# Designing a minibinder against a dTTP/UTP pyrophosphatase

Our target is a dTTP/UTP pyrophosphatase from Eubacteriales: MTDFILASASPRRKELILNLPYSFRIETKETDEILDPDAMPEENVMAIARQKAAAVAQDNRDSLVVGCDTVVVYDSLILGKPKDAKDAGRMLRLLSGNTHRVYTGVSLILRSKKLSHSFFVCTEVSFKQLTEDEINRYVATEEPLDKAGAYGIQQYGSLFVEKIHGDYFNVVGLPINRLYTELQRTVRDYGLF

Our starting design is an 82-residue minibinder: MSEEDFSPEQREELERLKREVKELLREILRLKPGFVPPFVFDEDDDDPPGMESYLTPEQFLRMLRRDARVYRRVLERLRRER

The predicted pose of the binder on its target:
């Protein structure tokens, strides 16, 4: 029986992974997550996802390990978590009335079978035009402070999202449909039970 | 994706990048034994795992070029700290 590991402590990813027909346990390892400013966003998220999965796989040779990384990108700028409330306001003003992209990289590693597959999913998210009052009230909730791009799509930040082109669950933090498809293929191709 | 999907020029670059990344990781681990490499590194296997991917050959080469750039910077930092 194959052991499945999610290499992420994200509450949103932990919740979403429960929808899959595989029992995942959670295990993480600290990694030196290094962004390369000369690489494309998809290259960075896949490499970091692979690094997170590889770190856990070192001590779990017979386990299929899933690693993930998510970034928000607007106008070639990668928007991480805001440093403080002022920075959150700055990010929200950048995104206001514009379309940005959310990239999630996913890596599957099964060391004993020399399996290492990576993919990414990109979703476009369009914000309505935000007023200064809306930005200030949202920042005051503190919801944006621990989120890339200074917003969360499931809570109060949902009021800002006008349109999505692509996978909604990718914006939440895990492209669960694509992951399911790739896991089914991997289970079949490698004879995992 | 398989090595058959790479052009001859791409296969040459692929082999060069694999060697470079492996050498960089070897030196990094020598200077910092607690460094956690992003690949599963097996000294009995000349190739790092993860050469199979859902990517095109060019996308995969771009990821390896990124790895080489990142690890060169890590190694340079570690050497300065000695």
């Amino acid at each position: 029986m194959t052991d499945f590991i999610l290499a992420s402590a994200s509450p949103r990813r932990k919740e979403l992974i429960l929808n899959l027909p595989y029992s995942f346990r959670i295990e993480t390892k600290e990694t030196d997550e290094i962004l390369d400013p000369d690489a494309m966003p998809e290259e960075n998220v896949m490499a970091i996802a692979r690094q997170k999965a590889a770190a856990v796989a070192q001590d779990n040779r017979d386990s299929l390990v899933v690693g993930c990384d998510t970034v928000v990108v607007y106008d070639s700028l990668i928007l991480g978590k805001p440093k403080d409330a002022k920075d959150a306001g700055r990010m929200l003003r950048l995104l206001s009335g514009n379309t940005h992209r959310v990239y999630t990289g996913v890596s599957l590693i099964l060391r004993s079978k020399k399996l290492s597959h990576s993919f990414f999913v990109c979703t476009e998210v369009s914000f309505k035009q935000l007023t200064e009052d809306e930005i200030n009230r949202y920042v005051a909730t503190e919801e944006p402070l621990d989120k890339a791009g200074a917003y969360g799509i499931q809570q109060y930040g949902s009021l800002f999202v006008e349109k999505i082109h692509g996978d909604y669950f990718n914006v939440v933090g895990l492209p669960i449909n694509r992951l399911y498809t790739e896991l089914q293929r991997t289970v079949r191709d490698y004879g995992l039970f | 994706m398989s090595e058959e999907d790479f052009s001859p020029e791409q296969r040459e670059e692929l082999e060069r990048l694999k060697r470079e990344v492996k050498e960089l990781l070897r030196e990094i681990l020598r200077l910092k034994p607690g460094f956690v490499p992003p690949f599963v590194f097996d000294e009995d296997d000349d190739d790092p795992p993860g050469m199979e991917s859902y990517l095109t050959p060019e996308q995969f080469l771009r990821m390896l070029r990124r790895d080489a750039r990142v690890y060169r910077r890590v190694l340079e930092r570690l050497r300065r700290e000695r």

The site includes the target's loop around Asp36, its helix carrying Glu43 and Arg50, and its strand around Ser116. The binder meets it with a long loop and helix 2. All structures and binding effects here are computed, and none is measured.

Each candidate is built on, and compared with, the best design so far. Substituted residues are always the binder's, and the partners they touch are the target's.

## The long loop and helix 2

We begin with Glu52Asp/Arg62His. Glu52 grazes Ser116 and His117, while Arg62 forms a salt bridge with Glu43. This candidate is predicted to bind far worse, and no reliable pose emerges. Histidine is shorter than arginine and mostly neutral, but either substitution could be responsible.

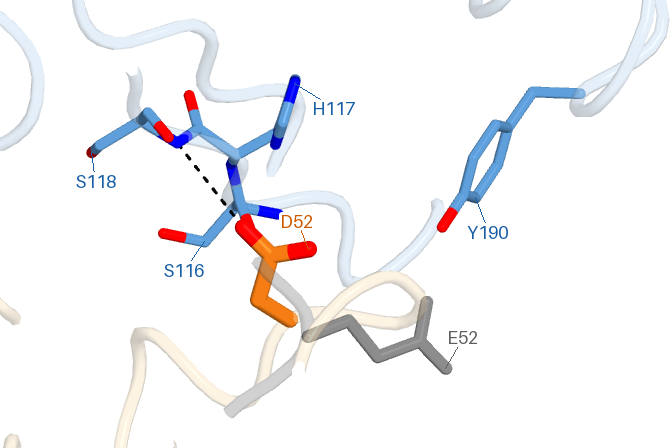
Glu52Asp near the target's Ser116, His117 and Ser118, with the old side chain gray, the new one orange and target residues blue. The close-ups each come from a single predicted structure, whose polar contacts are dashed; a bond that most other predictions lack is treated as absent in the text.

Next is Pro48Leu, at a loop proline with no stable partner. Predicted affinity rises, so we keep it. Leucine has no stable partner either, although binder Tyr54 gains a hydrogen bond to target Thr186. Removing proline's ring may free the loop, but the contacts leave the cause unclear.

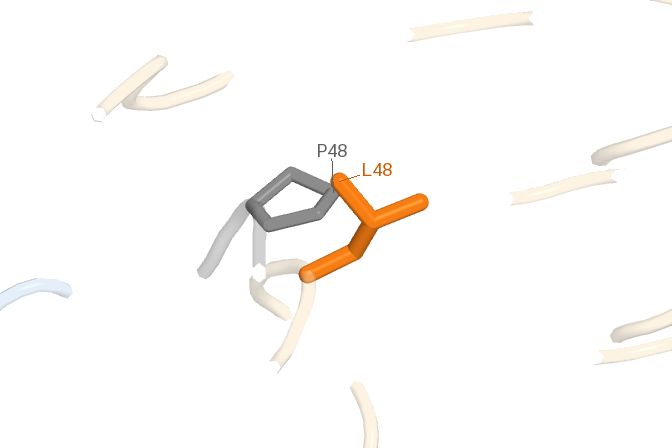
Pro48Leu, with no target residue near enough to draw.

Phe39Trp enlarges a loop aromatic that rests on Arg50. The predicted effect is negative. Tryptophan only brushes Arg50 and Ala54, and binder Tyr54 loses some packing. In this version of the loop, the larger ring apparently finds no snug seat.

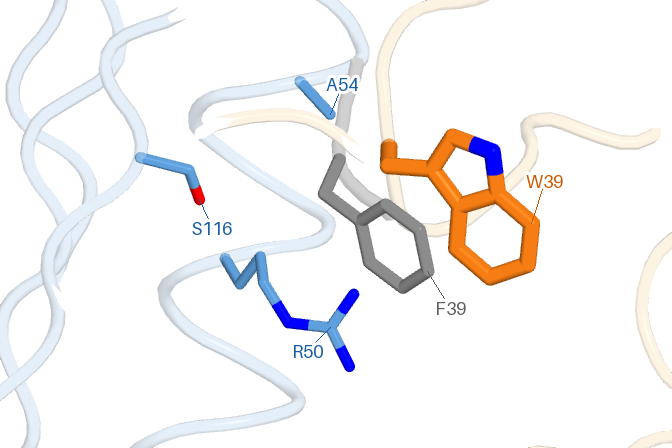
Phe39Trp beside the target's Arg50, Ala54 and Ser116.

Now take Arg66Glu/Arg73Pro in helix 2. Arg66 hydrogen-bonds to Asn44 and the Ile34 backbone, and Arg73 pairs with Asp36 and Asp38. The candidate comes out far behind in the prediction, without a dependable pose. Glutamate facing an acidic patch and proline within a helix are both plausible causes.

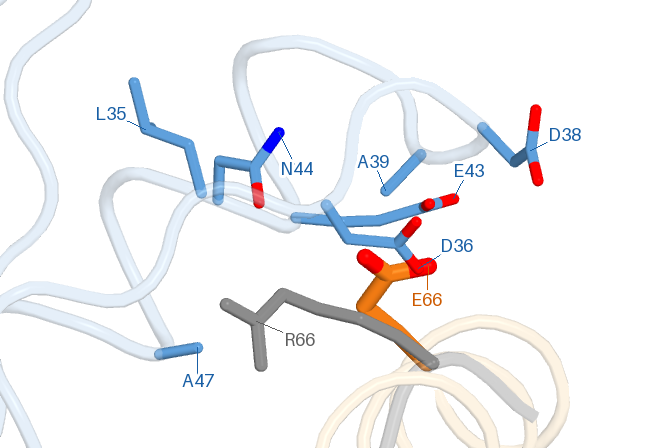
Arg66Glu among the target's Asp36, Glu43 and Asn44.

Asp45Thr/Asp67Asn changes the loop's salt bridge to Lys114 and helix 2's salt bridge to Arg50. It is predicted to diminish binding sharply, and its placement is uncertain. Neutral side chains cannot form these ion pairs, though we cannot say which matters more.

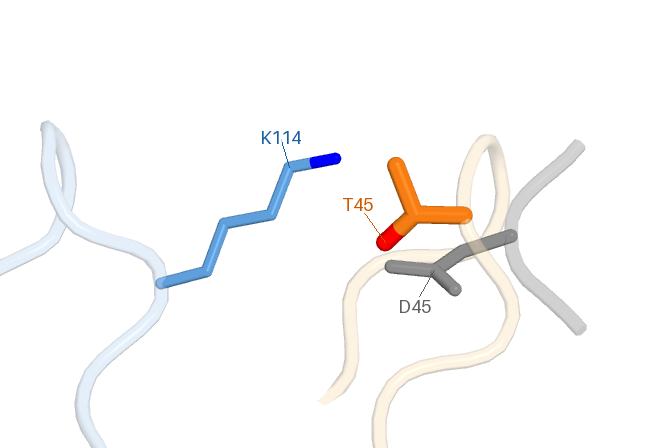
Asp45Thr beside the target's Lys114.

With Arg62Tyr, we change only the arginine lying against Glu43. Predicted affinity falls steeply, leaving no trustworthy pose. This acidic neighbour probably favors a flexible, positive side chain over a neutral ring.

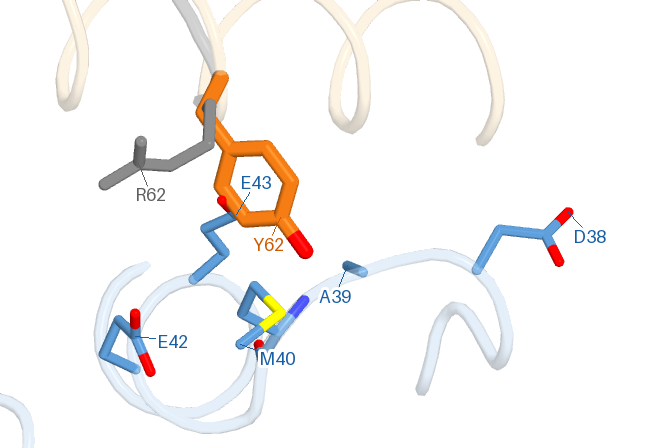
Arg62Tyr near the target's Met40, Glu42 and Glu43.

## The loop along the target's helix and strands

Consider Phe35Trp/Pro38Ser. Phe35 has no lasting contact, and Pro38 sits against Arg50. The pair is predicted to boost binding and is carried forward. Trp35 hydrogen-bonds to Asp32, Ser38 makes a backbone hydrogen bond with Arg50, and binder Val40 now packs against target Ala54 and Ile109. Both substitutions add hydrogen-bond donors, which may help, but their contributions cannot be separated.

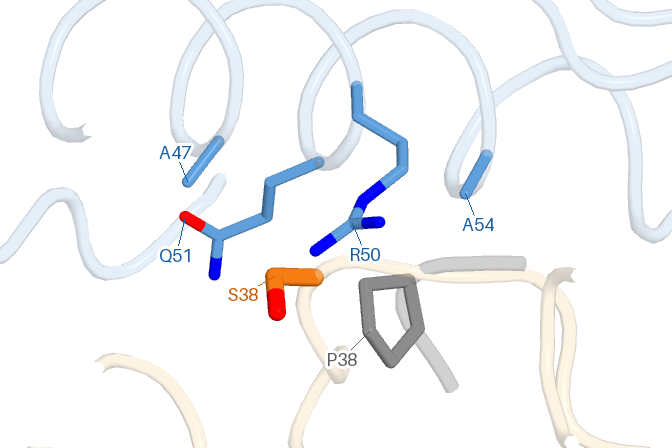
Pro38Ser beside the target's Arg50, Gln51 and Ala54.

Then comes Tyr54Gln/Arg62Tyr. Loop residue Tyr54 lies against His117 and Arg185 and hydrogen-bonds to Asp189, while Arg62 pairs with Glu43. The predicted effect is strongly negative, with no reliable pose. Arg62Tyr did comparable damage alone, so we learn little about position 54.

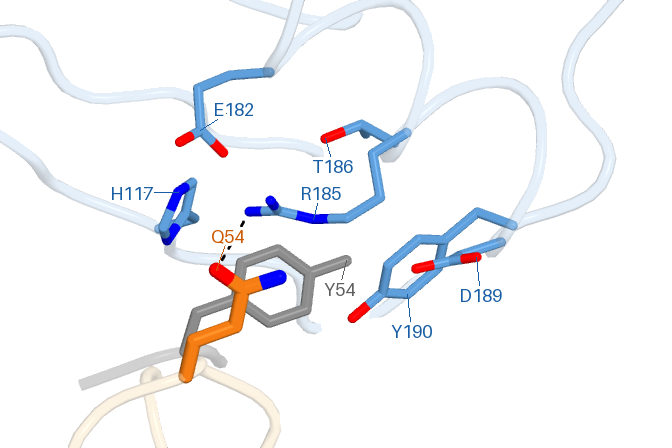
Tyr54Gln near the target's His117, Arg185 and Asp189.

Glu52Ser shortens a loop residue that now forms a salt bridge with Arg50 and hydrogen bonds with Ser116 and Ser118. It is predicted to bind much worse. Serine keeps only a bond to the Ser118 backbone, suggesting that this pose needs glutamate's reach as well as its charge.

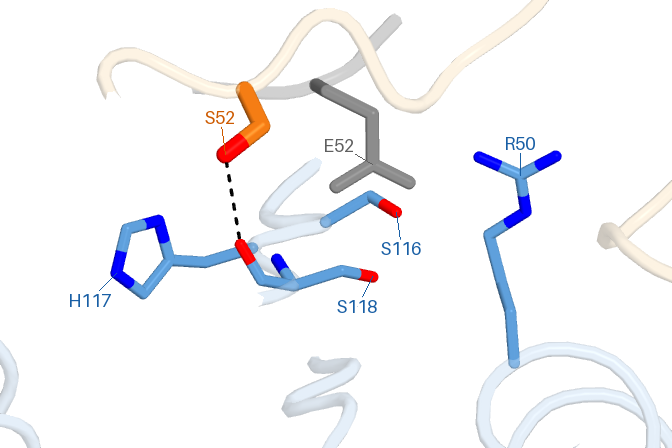
Glu52Ser near the target's Arg50, Ser116 and Ser118.

In Phe39Trp/Pro49Trp, the phenylalanine only skims Arg50 and Ala54, and the loop proline has no consistent partner. This candidate comes out ahead in the prediction and becomes the best design so far. The pose shifts, with Trp49 lying on Arg50. Trp39 packs among Ala54, Ala57, Gln58, Ile109 and Arg111 and hydrogen-bonds to the Ala54 backbone, while binder Pro37 settles on the target's helix.

Recall that Phe39Trp alone lowered predicted affinity. Its value seems to depend on its neighbours, whether Trp49, the earlier substitutions at 35 and 38, or both.

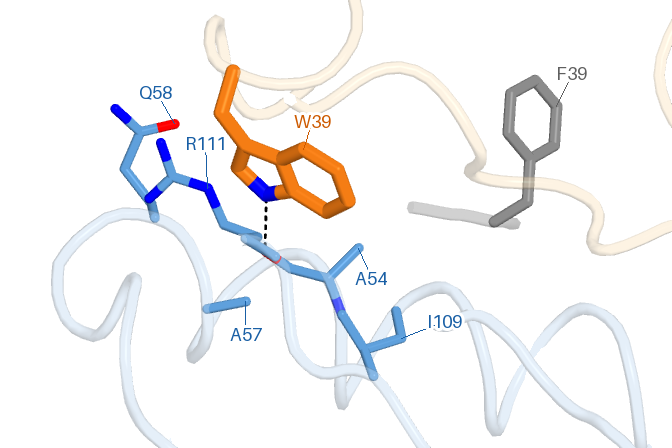
Phe39Trp among the target's Ala54, Ala57, Gln58, Ile109 and Arg111.

Leu48Thr alters a residue that, in this pose, packs on Arg50 and bonds through its backbone to Ser116. Predicted affinity drops a long way. Threonine holds no steady contact, and the pose moves, taking binder Pro37 off target Ala54, Ala55 and Gln58. Leucine's longer, nonpolar side chain may brace the loop.

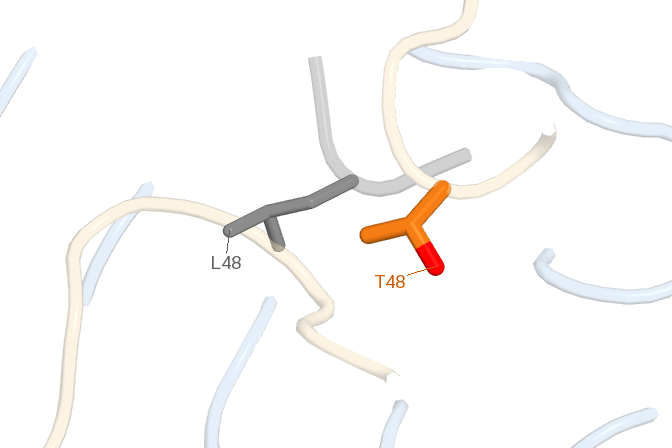
Leu48Thr, with no target residue within drawing range.

## Contacts with the target's Asp36, Gln58 and Lys114

We turn to Glu43Ala/Arg73Asn. The binder's own Glu43, in the loop, makes a backbone hydrogen bond to Lys114, and Arg73 pairs with Asp36. The prediction puts this candidate far behind. Neither replacement keeps a partner, and the pose shifts. The lost salt bridge is a likely contributor, though it is not isolated here.

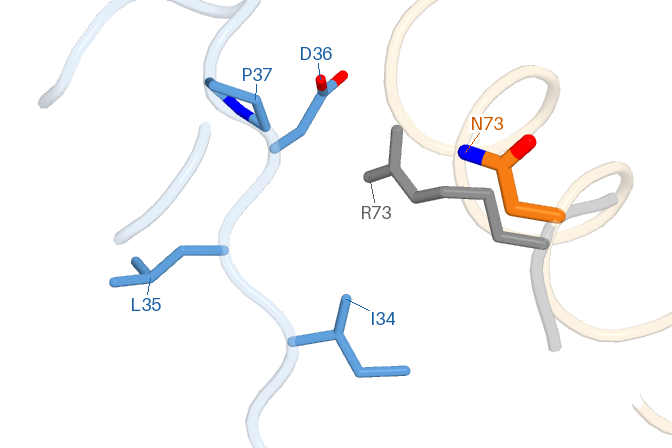
Arg73Asn near the target's Ile34 and Asp36.

Ser38Tyr replaces a serine that hydrogen-bonds to Gln58 through both backbone and side chain. It is predicted to diminish binding greatly. Tyrosine finds no lasting contact, and binder Pro37 again loses its seat. A small polar residue probably fits here where a bulky ring cannot.

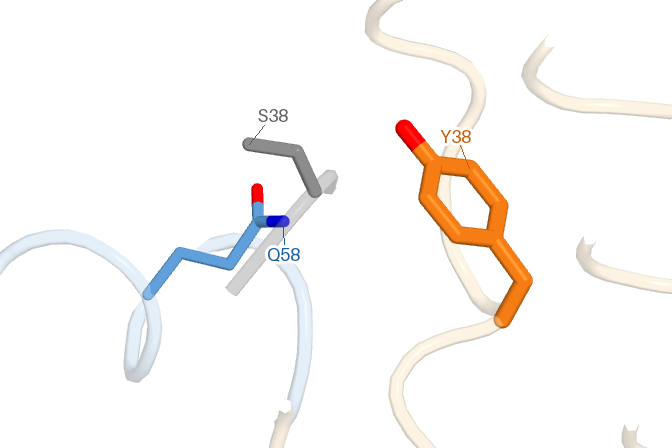
Ser38Tyr beside the target's Gln58.

What about Asp47Glu/Val70Ala? Loop residue Asp47 touches Lys114 and makes a backbone bond to Ser116, while Val70, on helix 2, covers Ile34 and Asp36. The predicted effect is large and negative. In a shifted pose, Glu47 hardly reaches Lys114 and Ala70 retains only Ile34. Either the longer acid or the smaller hydrophobe could spoil the fit.

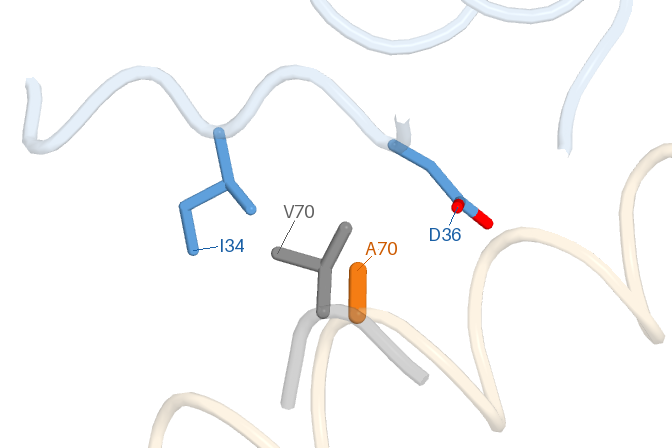
Val70Ala against the target's Ile34 and Asp36.

Arg73Phe changes the arginine paired with Asp36, this time by itself. Predicted affinity falls heavily. Phenylalanine packs on Ile34, but the salt bridge is gone and the pose moves. Together with the proline and asparagine variants, this suggests that positive charge matters here.

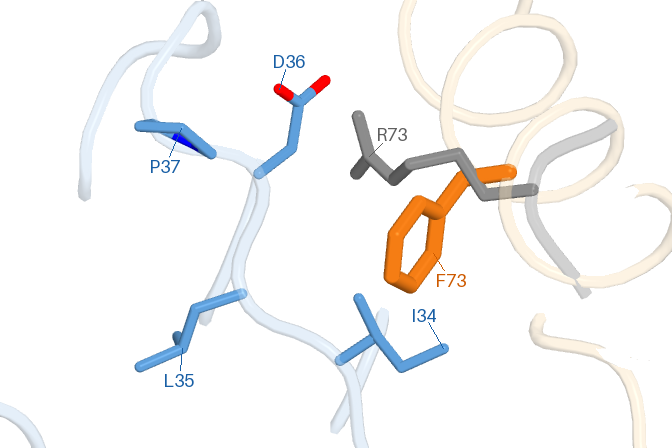
Arg73Phe near the target's Ile34 and Asp36.

Ser38Val/Leu48Asn involves the serine bonded to Gln58 and the leucine contacting Arg50 and Ser116. The candidate is predicted to bind far worse. The pose changes, leaving Val38 grazing the target's helix and Asn48 grazing Lys114. Losing either the hydroxyl or the nonpolar packing could explain it.

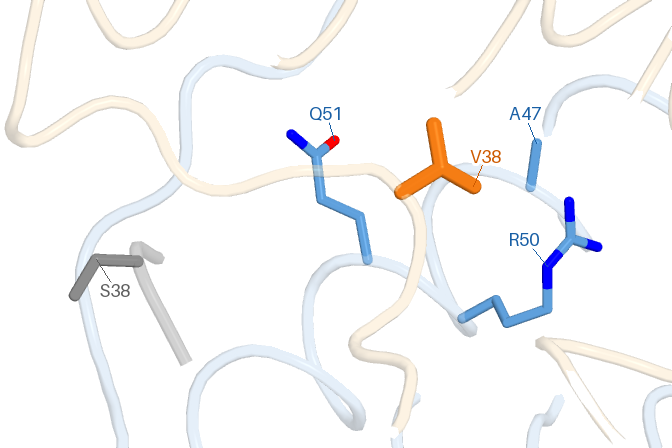
Ser38Val near the target's Ala47, Arg50 and Gln51.

Leu48Asn/Arg69Thr combines that leucine substitution with one at a helix 2 arginine paired with Asp36. It lands well behind in the prediction. Asn48 has no stable partner, Thr69 scarcely meets Asp36, and the pose shifts. This fits a preference for leucine at 48, but the missing charge may also count.

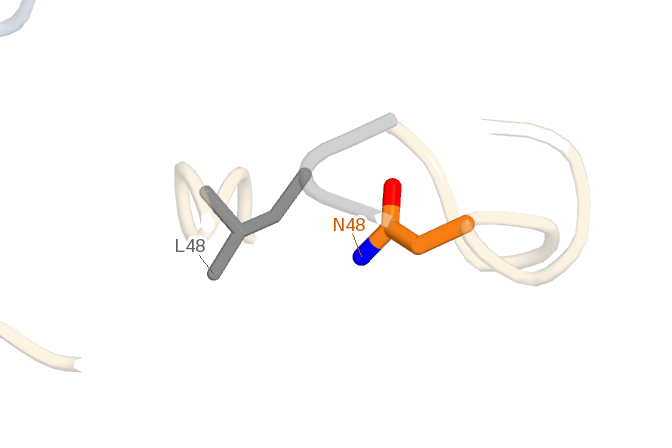
Leu48Asn, with no target residue close enough to show.

In Trp49His/Arg66Ile, the tryptophan rests on Arg50, and the arginine bonds to Asn44 and the Ile34 backbone. The predicted effect is strongly negative. As the pose moves, His49 leaves Arg50, and Ile66 packs on Asp36, Ala39 and Glu43 without those hydrogen bonds. The smaller ring and the lost bonds may each contribute.

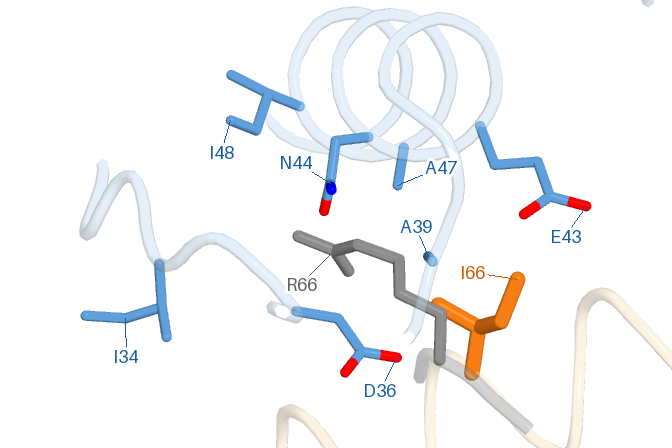
Arg66Ile among the target's Ile34, Asp36, Glu43 and Asn44.

## The whole interface

The best design overall carries Phe35Trp/Pro38Ser/Phe39Trp/Pro48Leu/Pro49Trp, all in the long loop. It is predicted to bind far better than the start, with a confidently modelled interface.

Here is its sequence: MSEEDFSPEQREELERLKREVKELLREILRLKPGWVPSWVFDEDDDDLWGMESYLTPEQFLRMLRRDARVYRRVLERLRRER

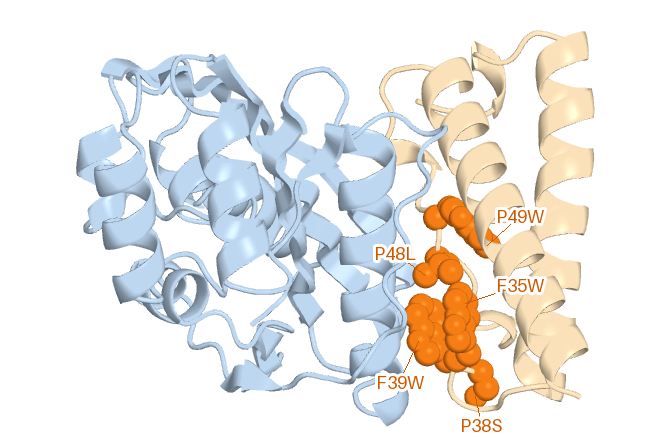
The final complex, with the target pale blue, the binder pale orange and side chains that differ from the start as orange spheres.

So what does this target want? On helix 2, the predictions favor arginines facing its acidic patch: binder Arg62 at Glu43, and binder Arg66, Arg69 and Arg73 around Asp36. The evidence is most direct for 62 and 73, where single aromatic replacements are costly. Binder Asp67 pairs with target Arg50, and binder Met63 and Val70 supply nonpolar packing.

In the loop, the predictions favor a small polar residue at 38 for target Gln58, and leucine at 48 for target Arg50. Tryptophans at 35, 39 and 49 meet the target's Asp32, its Ala54–Ile109 patch and its Arg50, respectively, although they come out ahead only in combinations. Binder Asp45 answers target Arg61 and Arg111, and glutamate at 52 is favored over serine, at least in the earlier pose.

The predictions argue against neutralizing the charged pairs, putting bulk at 38 or a short polar residue at 48, and disturbing the loop so that binder Pro37 leaves the target's helix.